# Designing a minibinder against a Dyadobacter DUF1579 protein

The target was a DUF1579 domain-containing protein from Dyadobacter, possibly a single domain of it.

Target sequence: MTLTWTTSLGGREYRIFRGKLIAGLFKTSVWKGDGYGELNGYMITFKPKGFWQSETIIFDIEGKRELGSITYKFWKQRAEIKYEGEIYHFRYTSWTHQSWEVTKDNDFANFKSTGFWKNKGDVYSEGLSGAVVLSAFYTHQHFTRINASAAV

Starting binder: DEEERTLSAFESLLDNSSDDEIRRVLAETGAVASFVYYSALRALENGDDGAWRSLRRRLKKYGVKERLLDMAAAEAAKDQ

A model of the two together, with the target as the first chain:
Amino acid sequence: MTLTWTTSLGGREYRIFRGKLIAGLFKTSVWKGDGYGELNGYMITFKPKGFWQSETIIFDIEGKRELGSITYKFWKQRAEIKYEGEIYHFRYTSWTHQSWEVTKDNDFANFKSTGFWKNKGDVYSEGLSGAVVLSAFYTHQHFTRINASAAV
Amino acid sequence: DEEERTLSAFESLLDNSSDDEIRRVLAETGAVASFVYYSALRALENGDDGAWRSLRRRLKKYGVKERLLDMAAAEAAKDQ
Repeated sequence: MTLTWTTSLGGREYRIFRGKLIAGLFKTSVWKGDGYGELNGYMITFKPKGFWQSETIIFDIEGKRELGSITYKFWKQRAEIKYEGEIYHFRYTSWTHQSWEVTKDNDFANFKSTGFWKNKGDVYSEGLSGAVVLSAFYTHQHFTRINASAAV
Repeated sequence: DEEERTLSAFESLLDNSSDDEIRRVLAETGAVASFVYYSALRALENGDDGAWRSLRRRLKKYGVKERLLDMAAAEAAKDQ
């Protein structure tokens, strides 16, 4: 499955496409890091936890039922995504952070940003739910936000 | 090996680029956190405090925040 995506300037809103059709969207709050995404029939929210935001909880659309979590290794720029009892591994695949992946066994999604402002890109995915793909978008946005303010 | 790839990429940048390009790349890439962490870790493992101090001074010159550098060194010391 191949999807493309575009972002607003500022990177707070993503639109996700299959061909010319809208397949989903993803939004984050710059200040709080709260997130919302929908993709392929999955609708989930993201809420950062703790003062250092070392964990993000994945909730249903109403923000009530916990569906999973994302835990971050800041210095290695890696994360674990737990969703429906499974663990997926996030890592960057380029040193510029323009490409990243999420994997579990043989299931994967490979992401690549492009364009002058890095405001578009693609994802090639096999075997992963829309929720896990959204969680990888969120993880990348989380690192982008935290890295920009890391000296704080 | 991700550590080696990160170190090699940034060392090549530092060795082969103009000061303005180095400043631009370090300001734009999220990977600088990993680079400073792995550099501190390697310096500790090799017992080479001078290498770390020299790199730290140079990165400050290029605008890398002193707090990031100090936090990376502290974390590397815990992980050694």

Every structure and binding effect described here was computed, not measured.

## The edges and center of the interface

The first step, E2R+K65E, was predicted to destabilize the complex severely. Binder E2, in helix 1, had grazed target R78, and the binder's loop residue K65 had rested against target A151. The variant could not be placed reliably on the target. Arginine facing arginine might repel, but either charge reversal could have been responsible.

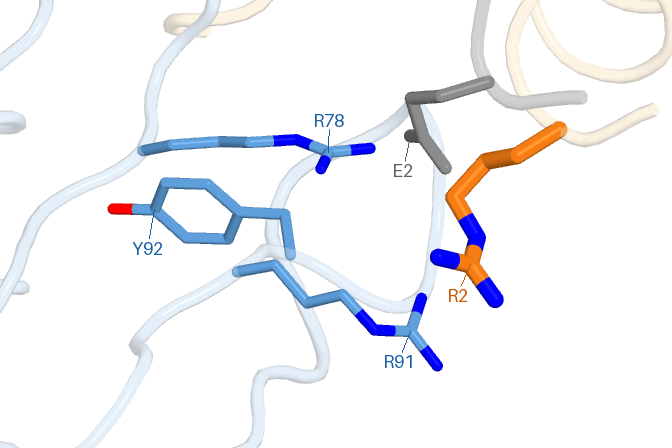
E2R near target R78, R91 and Y92, with the old side chain gray, the new one orange and target residues blue. These views use one predicted model apiece and draw its polar contacts as dashes; some don't hold up in repeat predictions, and the text doesn't count them.

With G30L, predicted binding was reduced. G30, in the binder loop before helix 3, had hydrogen-bonded through its backbone to target N147, and the leucine variant had no dependable binding position. Glycine allows close approaches and unusual backbone angles, and this loop may have needed either.

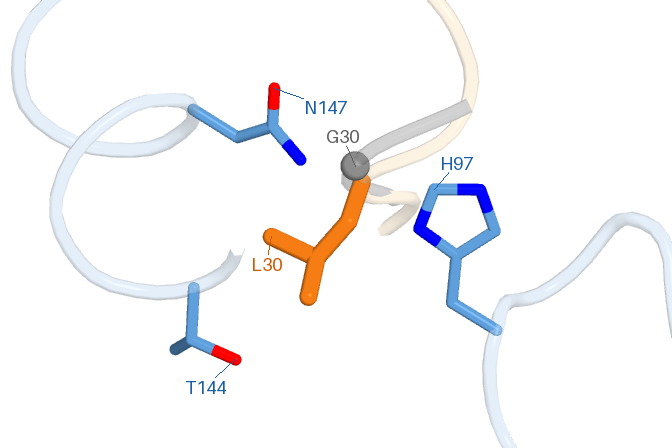
G30L with target H97, T144 and N147.

A31G+M71E made the modelled interaction much stronger. At the start of binder helix 3, A31 had leaned on target H97, whereas glycine only brushed W95 and H97. In helix 5, glutamate lay against target W75 as methionine had. Removing a methyl group may have let the neighboring loop settle, though the contacts did not explain the gain or identify its source. This variant became the parent sequence, the basis for further substitutions and comparisons.

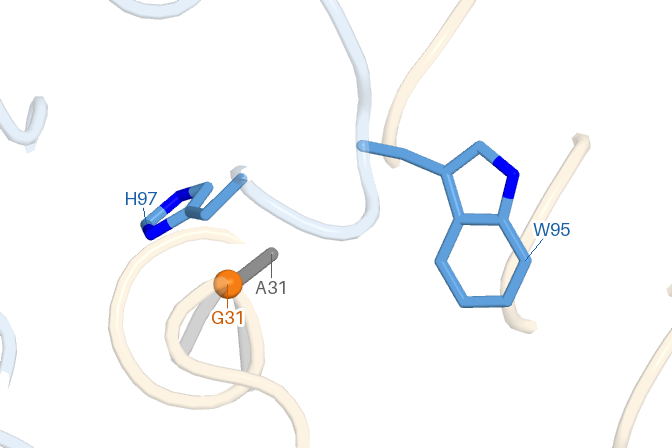
A31G with target W95 and H97.

For A33P+Y37F, predicted binding fell sharply. Both positions lie in binder helix 3, and both kept their target partners: F74 and W75 for residue 33, W75 and K76 for residue 37. Farther away, binder K65 lost a hydrogen bond to the backbone of target S149. That hinted at a small shift of the binder, which could not be assigned to either substitution.

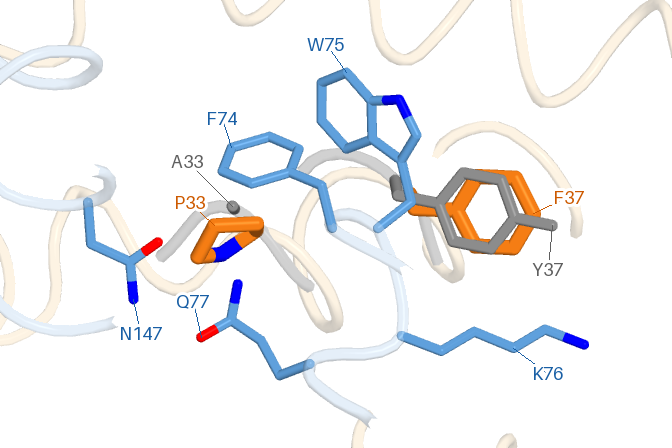
A33P+Y37F with target F74, W75 and K76.

The next step, E2P+G31A, greatly weakened the modelled interaction. In the parent sequence, binder E2 formed a salt bridge with target R78, which uncharged proline hardly reached. Restoring alanine at binder position 31 brought back the contact with target H97. The missing charge pair, the returning methyl group or both may have been costly.

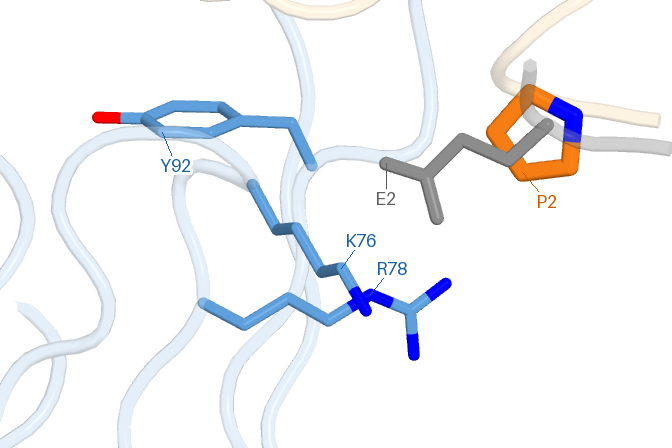
E2P with target K76, R78 and Y92.

## The two target tryptophans and the C-terminal tail

F10Y was predicted to stabilize the complex. In binder helix 1, tyrosine lay against target W95 just as phenylalanine had, while the backbone of binder G30 gained a hydrogen bond to target H97. The added hydroxyl therefore seemed to act indirectly, perhaps adjusting how the loop sat while the aromatic contact was preserved. Y10 joined the parent sequence.

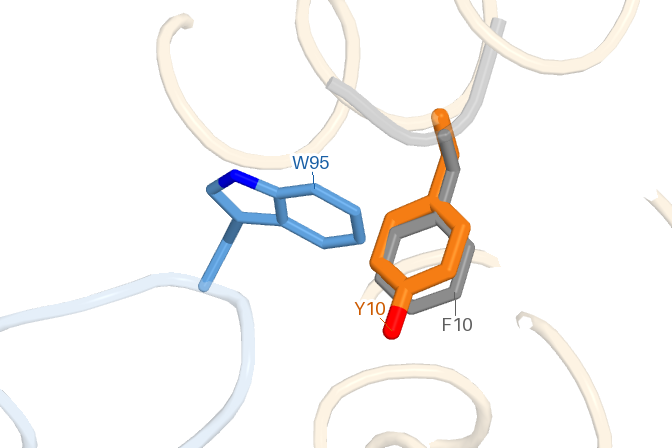
F10Y with target W95.

After A33I+L68Q, predicted binding was reduced. Isoleucine kept alanine's contacts with target F74 and W75 and also reached Q77 and N147. In binder helix 5, L68 had touched target F74, W75 and A151, but polar glutamine retained only W75. Elsewhere, binder T29 left target W95, and the hydrogen bonds from binder G30 to H97 and K65 to S149 disappeared. Extra bulk at 33 may have wedged the surfaces apart, or glutamine may have suited the nonpolar patch poorly.

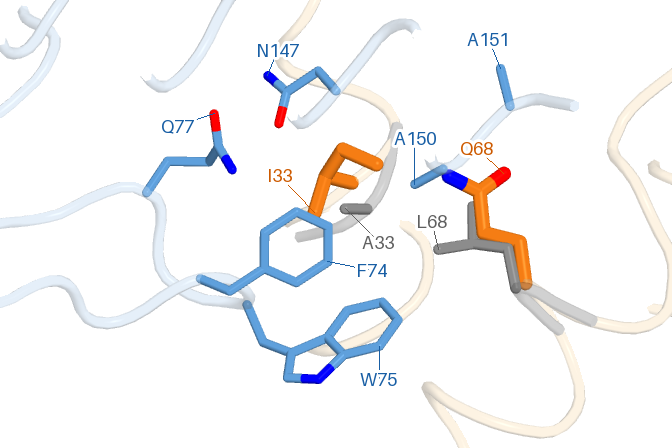
A33I+L68Q with target F74, W75, Q77, N147, A150 and A151.

K65R+E71D left predicted binding essentially unchanged. Like lysine, binder R65 lay along target A150, A151 and V152 and kept a backbone-to-backbone hydrogen bond with A151. It traded the hydrogen bond to the target's S149 backbone for one to that of V152. Binder D71 still touched target W75. Both substitutions preserved charge and most contacts, which plausibly explained the tie, and neither was carried forward.

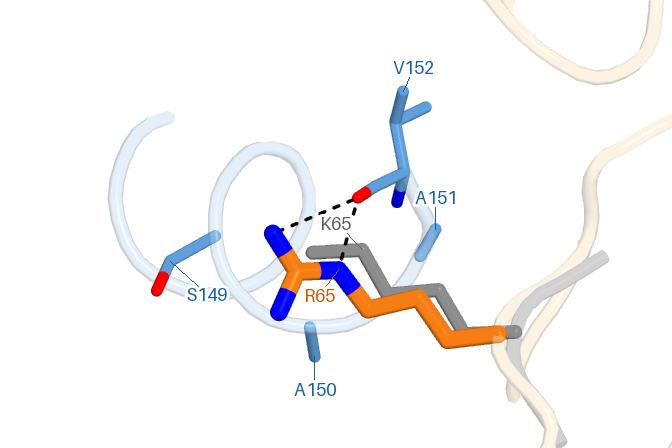
K65R with target S149, A150, A151 and V152.

S34P+K65Y caused a large loss of predicted binding, leaving the binder's placement uncertain. S34, in binder helix 3, had hydrogen-bonded to the backbone of target W75, and proline has no donor for such a bond. Tyrosine replaced the flexible, positive side chain beside the target's tail with a rigid ring. Either change could have been disruptive.

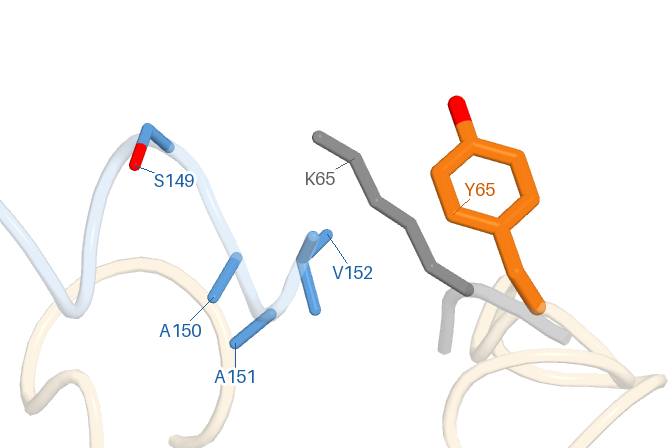
K65Y laid onto the earlier design's pose, with target S149, A150, A151 and V152.

The substitution A72V was predicted to destabilize the complex strongly. A72, in binder helix 5, had sat against target W75, and no trustworthy arrangement emerged with valine. There was probably no room for additional methyl groups beside the tryptophan, and valine's branched side chain also favors helices less than alanine does.

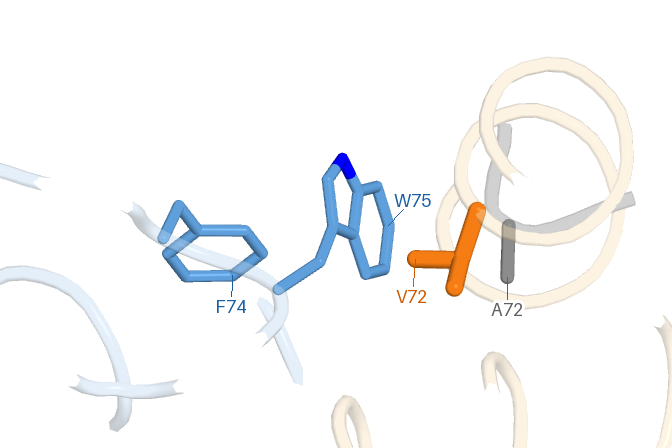
A72V laid onto the earlier design's pose, with target F74 and W75.

With V25W, the modelled interaction became far weaker. Valine in binder helix 2 had touched target W95, and tryptophan reached T96 as well. However, binder T29 lost its contact with W95, and binder G30 its hydrogen bond to target H97. The large ring apparently gained its extra reach by displacing the loop.

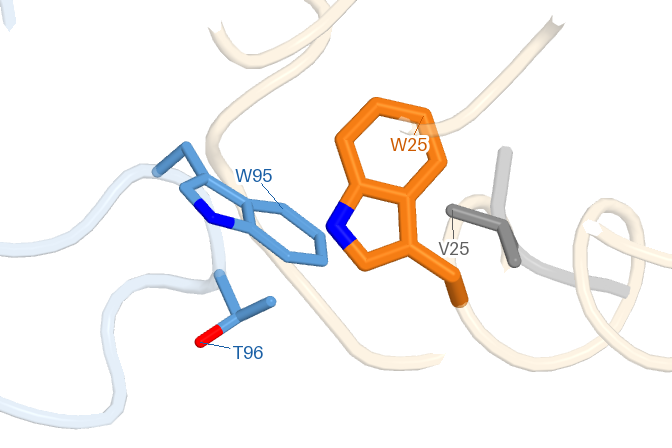
V25W with target W95 and T96.

Y37F on its own reduced predicted binding. The binder's phenylalanine stayed against target W75 and also touched K76, while binder T29 slipped away from target W95. This step showed that the predictions preferred the tyrosine hydroxyl, although no hydrogen bond to the target explained why. It also suggested that Y37F had contributed to the loss with A33P+Y37F.

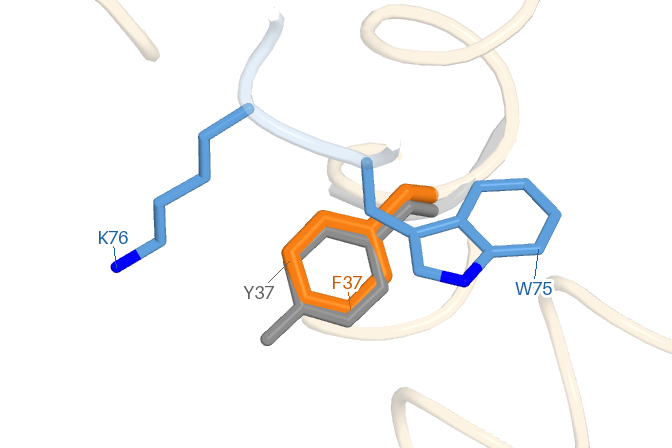
Y37F with target W75 and K76.

For A33P+E71D, predicted binding was improved. Binder P33 met target F74 and W75 as alanine had, and binder D71 remained against W75, so the contacts offered no clear explanation. Proline is often tolerated in the first turn of a helix, where it may stiffen the backbone while presenting a compact nonpolar ring. E71D had previously been part of a neutral pair, which pointed toward proline without isolating it. Both substitutions entered the parent sequence.

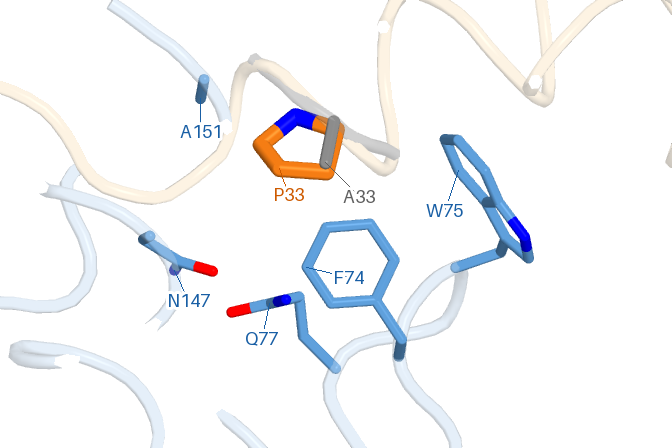
A33P with target F74, W75, Q77, N147 and A151.

## The binder loop before helix 3

G30P+Y38A sharply reduced predicted binding. The backbone of binder G30 had been hydrogen-bonding with target T96, H97 and N147. Proline touched T96 and H97 but kept only the bond to N147, consistent with its lack of an amide hydrogen. In binder helix 3, Y38 had skimmed target K76, whereas alanine made no lasting contact. Binder Y37 now reached K76, but binder E2 lost its salt bridge to R78 and T29 left T96. The disturbed loop was a likely cause, though Y38A may have contributed.

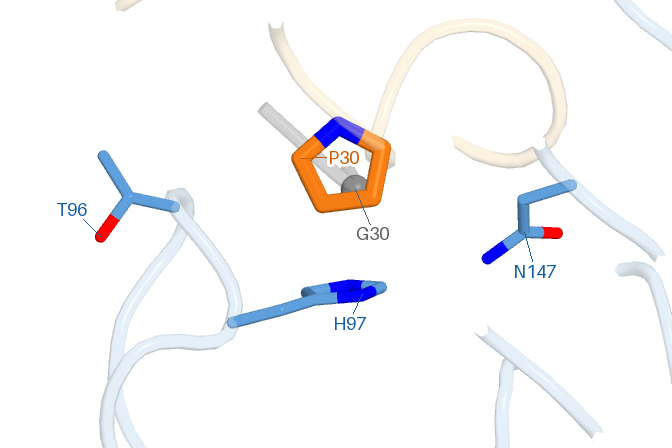
G30P with target T96, H97 and N147.

The modelled interaction got weaker with T29I+Y37F. In the binder loop, isoleucine preserved threonine's contacts with target W95 and T96, and binder F37 stayed against target W75, but binder G30 lost its hydrogen bond to target N147. Since Y37F had already been unfavorable alone, this step said little about isoleucine.

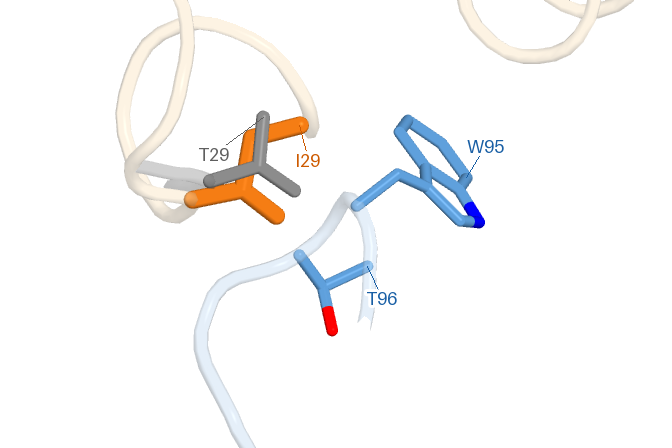
T29I with target W95 and T96.

T29L was predicted to destabilize the complex. The binder's leucine abandoned target W95 and T96 for N147 and A151. Binder Y10 gained a hydrogen bond to the W95 backbone, but binder G30 lost its bonds to T96 and N147, and K65 its bond to S149. The longer side chain seemed to require a different site, rearranging the loop at the expense of its hydrogen bonds.

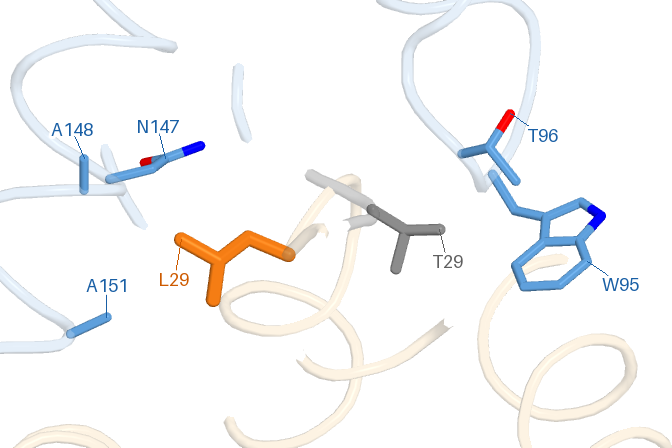
T29L with target W95, T96, N147 and A151.

## Between target F74 and the tail

With P33R, predicted binding dropped steeply. The binder's arginine kept proline's contacts with target F74 and W75 and extended to A150, and binder Y37 picked up target K76. Meanwhile, binder K65 lost its contact with A150 and its backbone bond with A151, and binder L68 left F74. The long, charged side chain probably crowded its neighbors in a space better suited to alanine or proline.

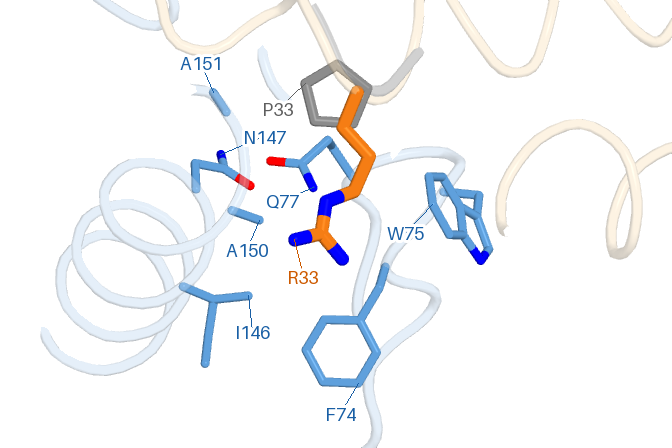
P33R with target F74, W75, N147, A150 and A151.

Y10L+L68M made the modelled interaction much weaker. Binder L10 no longer held steady contact with target W95, and binder M68 kept W75 but exchanged F74 and A151 for A150. Binder T29 and F35 made new contacts with W95, and Y38 with K76, while T29 and G30 lost their links to T96 and K65 its backbone bond with A151. Losing the aromatic ring, leucine's branched shape at 68 or both may have shifted the interface.

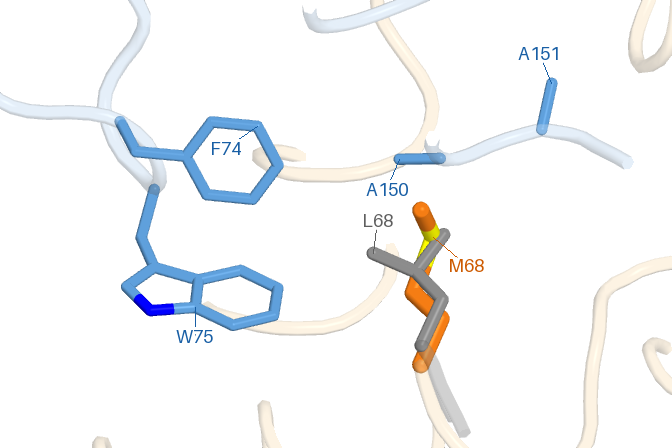
L68M with target F74, W75, A150 and A151.

L68T reduced predicted binding. The binder's threonine stayed against target W75 and hydrogen-bonded to the A150 backbone, and binder Y37 reached target K76, but the contacts with F74 and A151 were gone. The new hydrogen bond apparently could not make up for leucine's nonpolar reach. Glutamine and methionine had lost the same contacts.

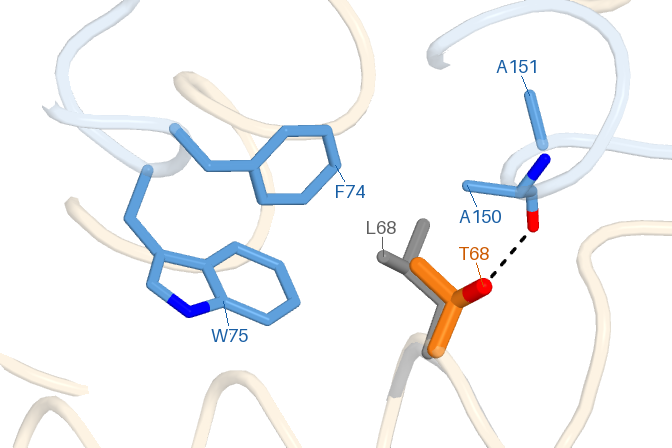
L68T with target F74, W75, A150 and A151.

## What the target wants from a binder

The best design carried F10Y+A31G+A33P+M71D relative to the start. Its predicted binding was greatly improved, and its interface was modelled with confidence.

Final binder: DEEERTLSAYESLLDNSSDDEIRRVLAETGGVPSFVYYSALRALENGDDGAWRSLRRRLKKYGVKERLLDDAAAEAAKDQ

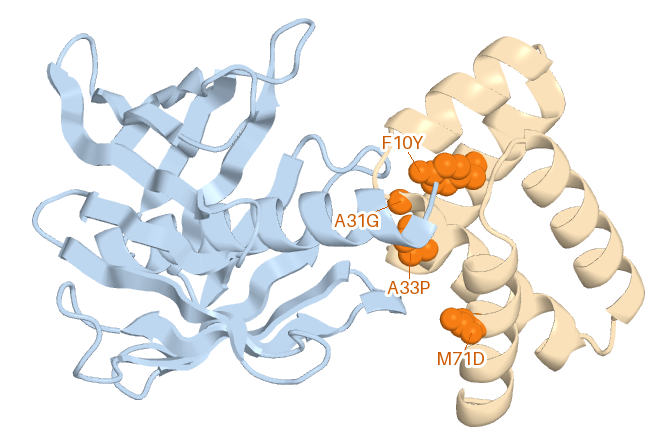
The final complex, with the target pale blue, the binder pale orange and side chains that differ from the start as orange spheres.

The predictions favored a close fit around two target tryptophans. W95 was met by binder A9, Y10, V25 and T29, with tyrosine preferred to phenylalanine at 10 and modest sizes favored at 25 and 29. The adjoining loop did best with glycine at 30, whose backbone bonded to target T96, H97 and N147. Glycine at 31 and aspartate at 71 were also retained, though neither was tested alone.

Around target W75, the predictions favored a compact residue at binder position 33, tyrosine at 37, alanine at 72 and leucine at 68, spanning target F74, W75 and A151. Binder S34 bonded to the W75 backbone, and binder D71 and E75 completed the surround. At the edges, the best design paired binder E2 with target R78 and laid binder K65 along the target's tail, where arginine also appeared acceptable.

The predictions argued against extra bulk at binder positions 25, 29, 30, 33 and 72, removing the hydroxyl at 37, and polar replacements at 68. New contacts were generally a poor trade when they displaced the backbone hydrogen bonds of binder G30 or K65.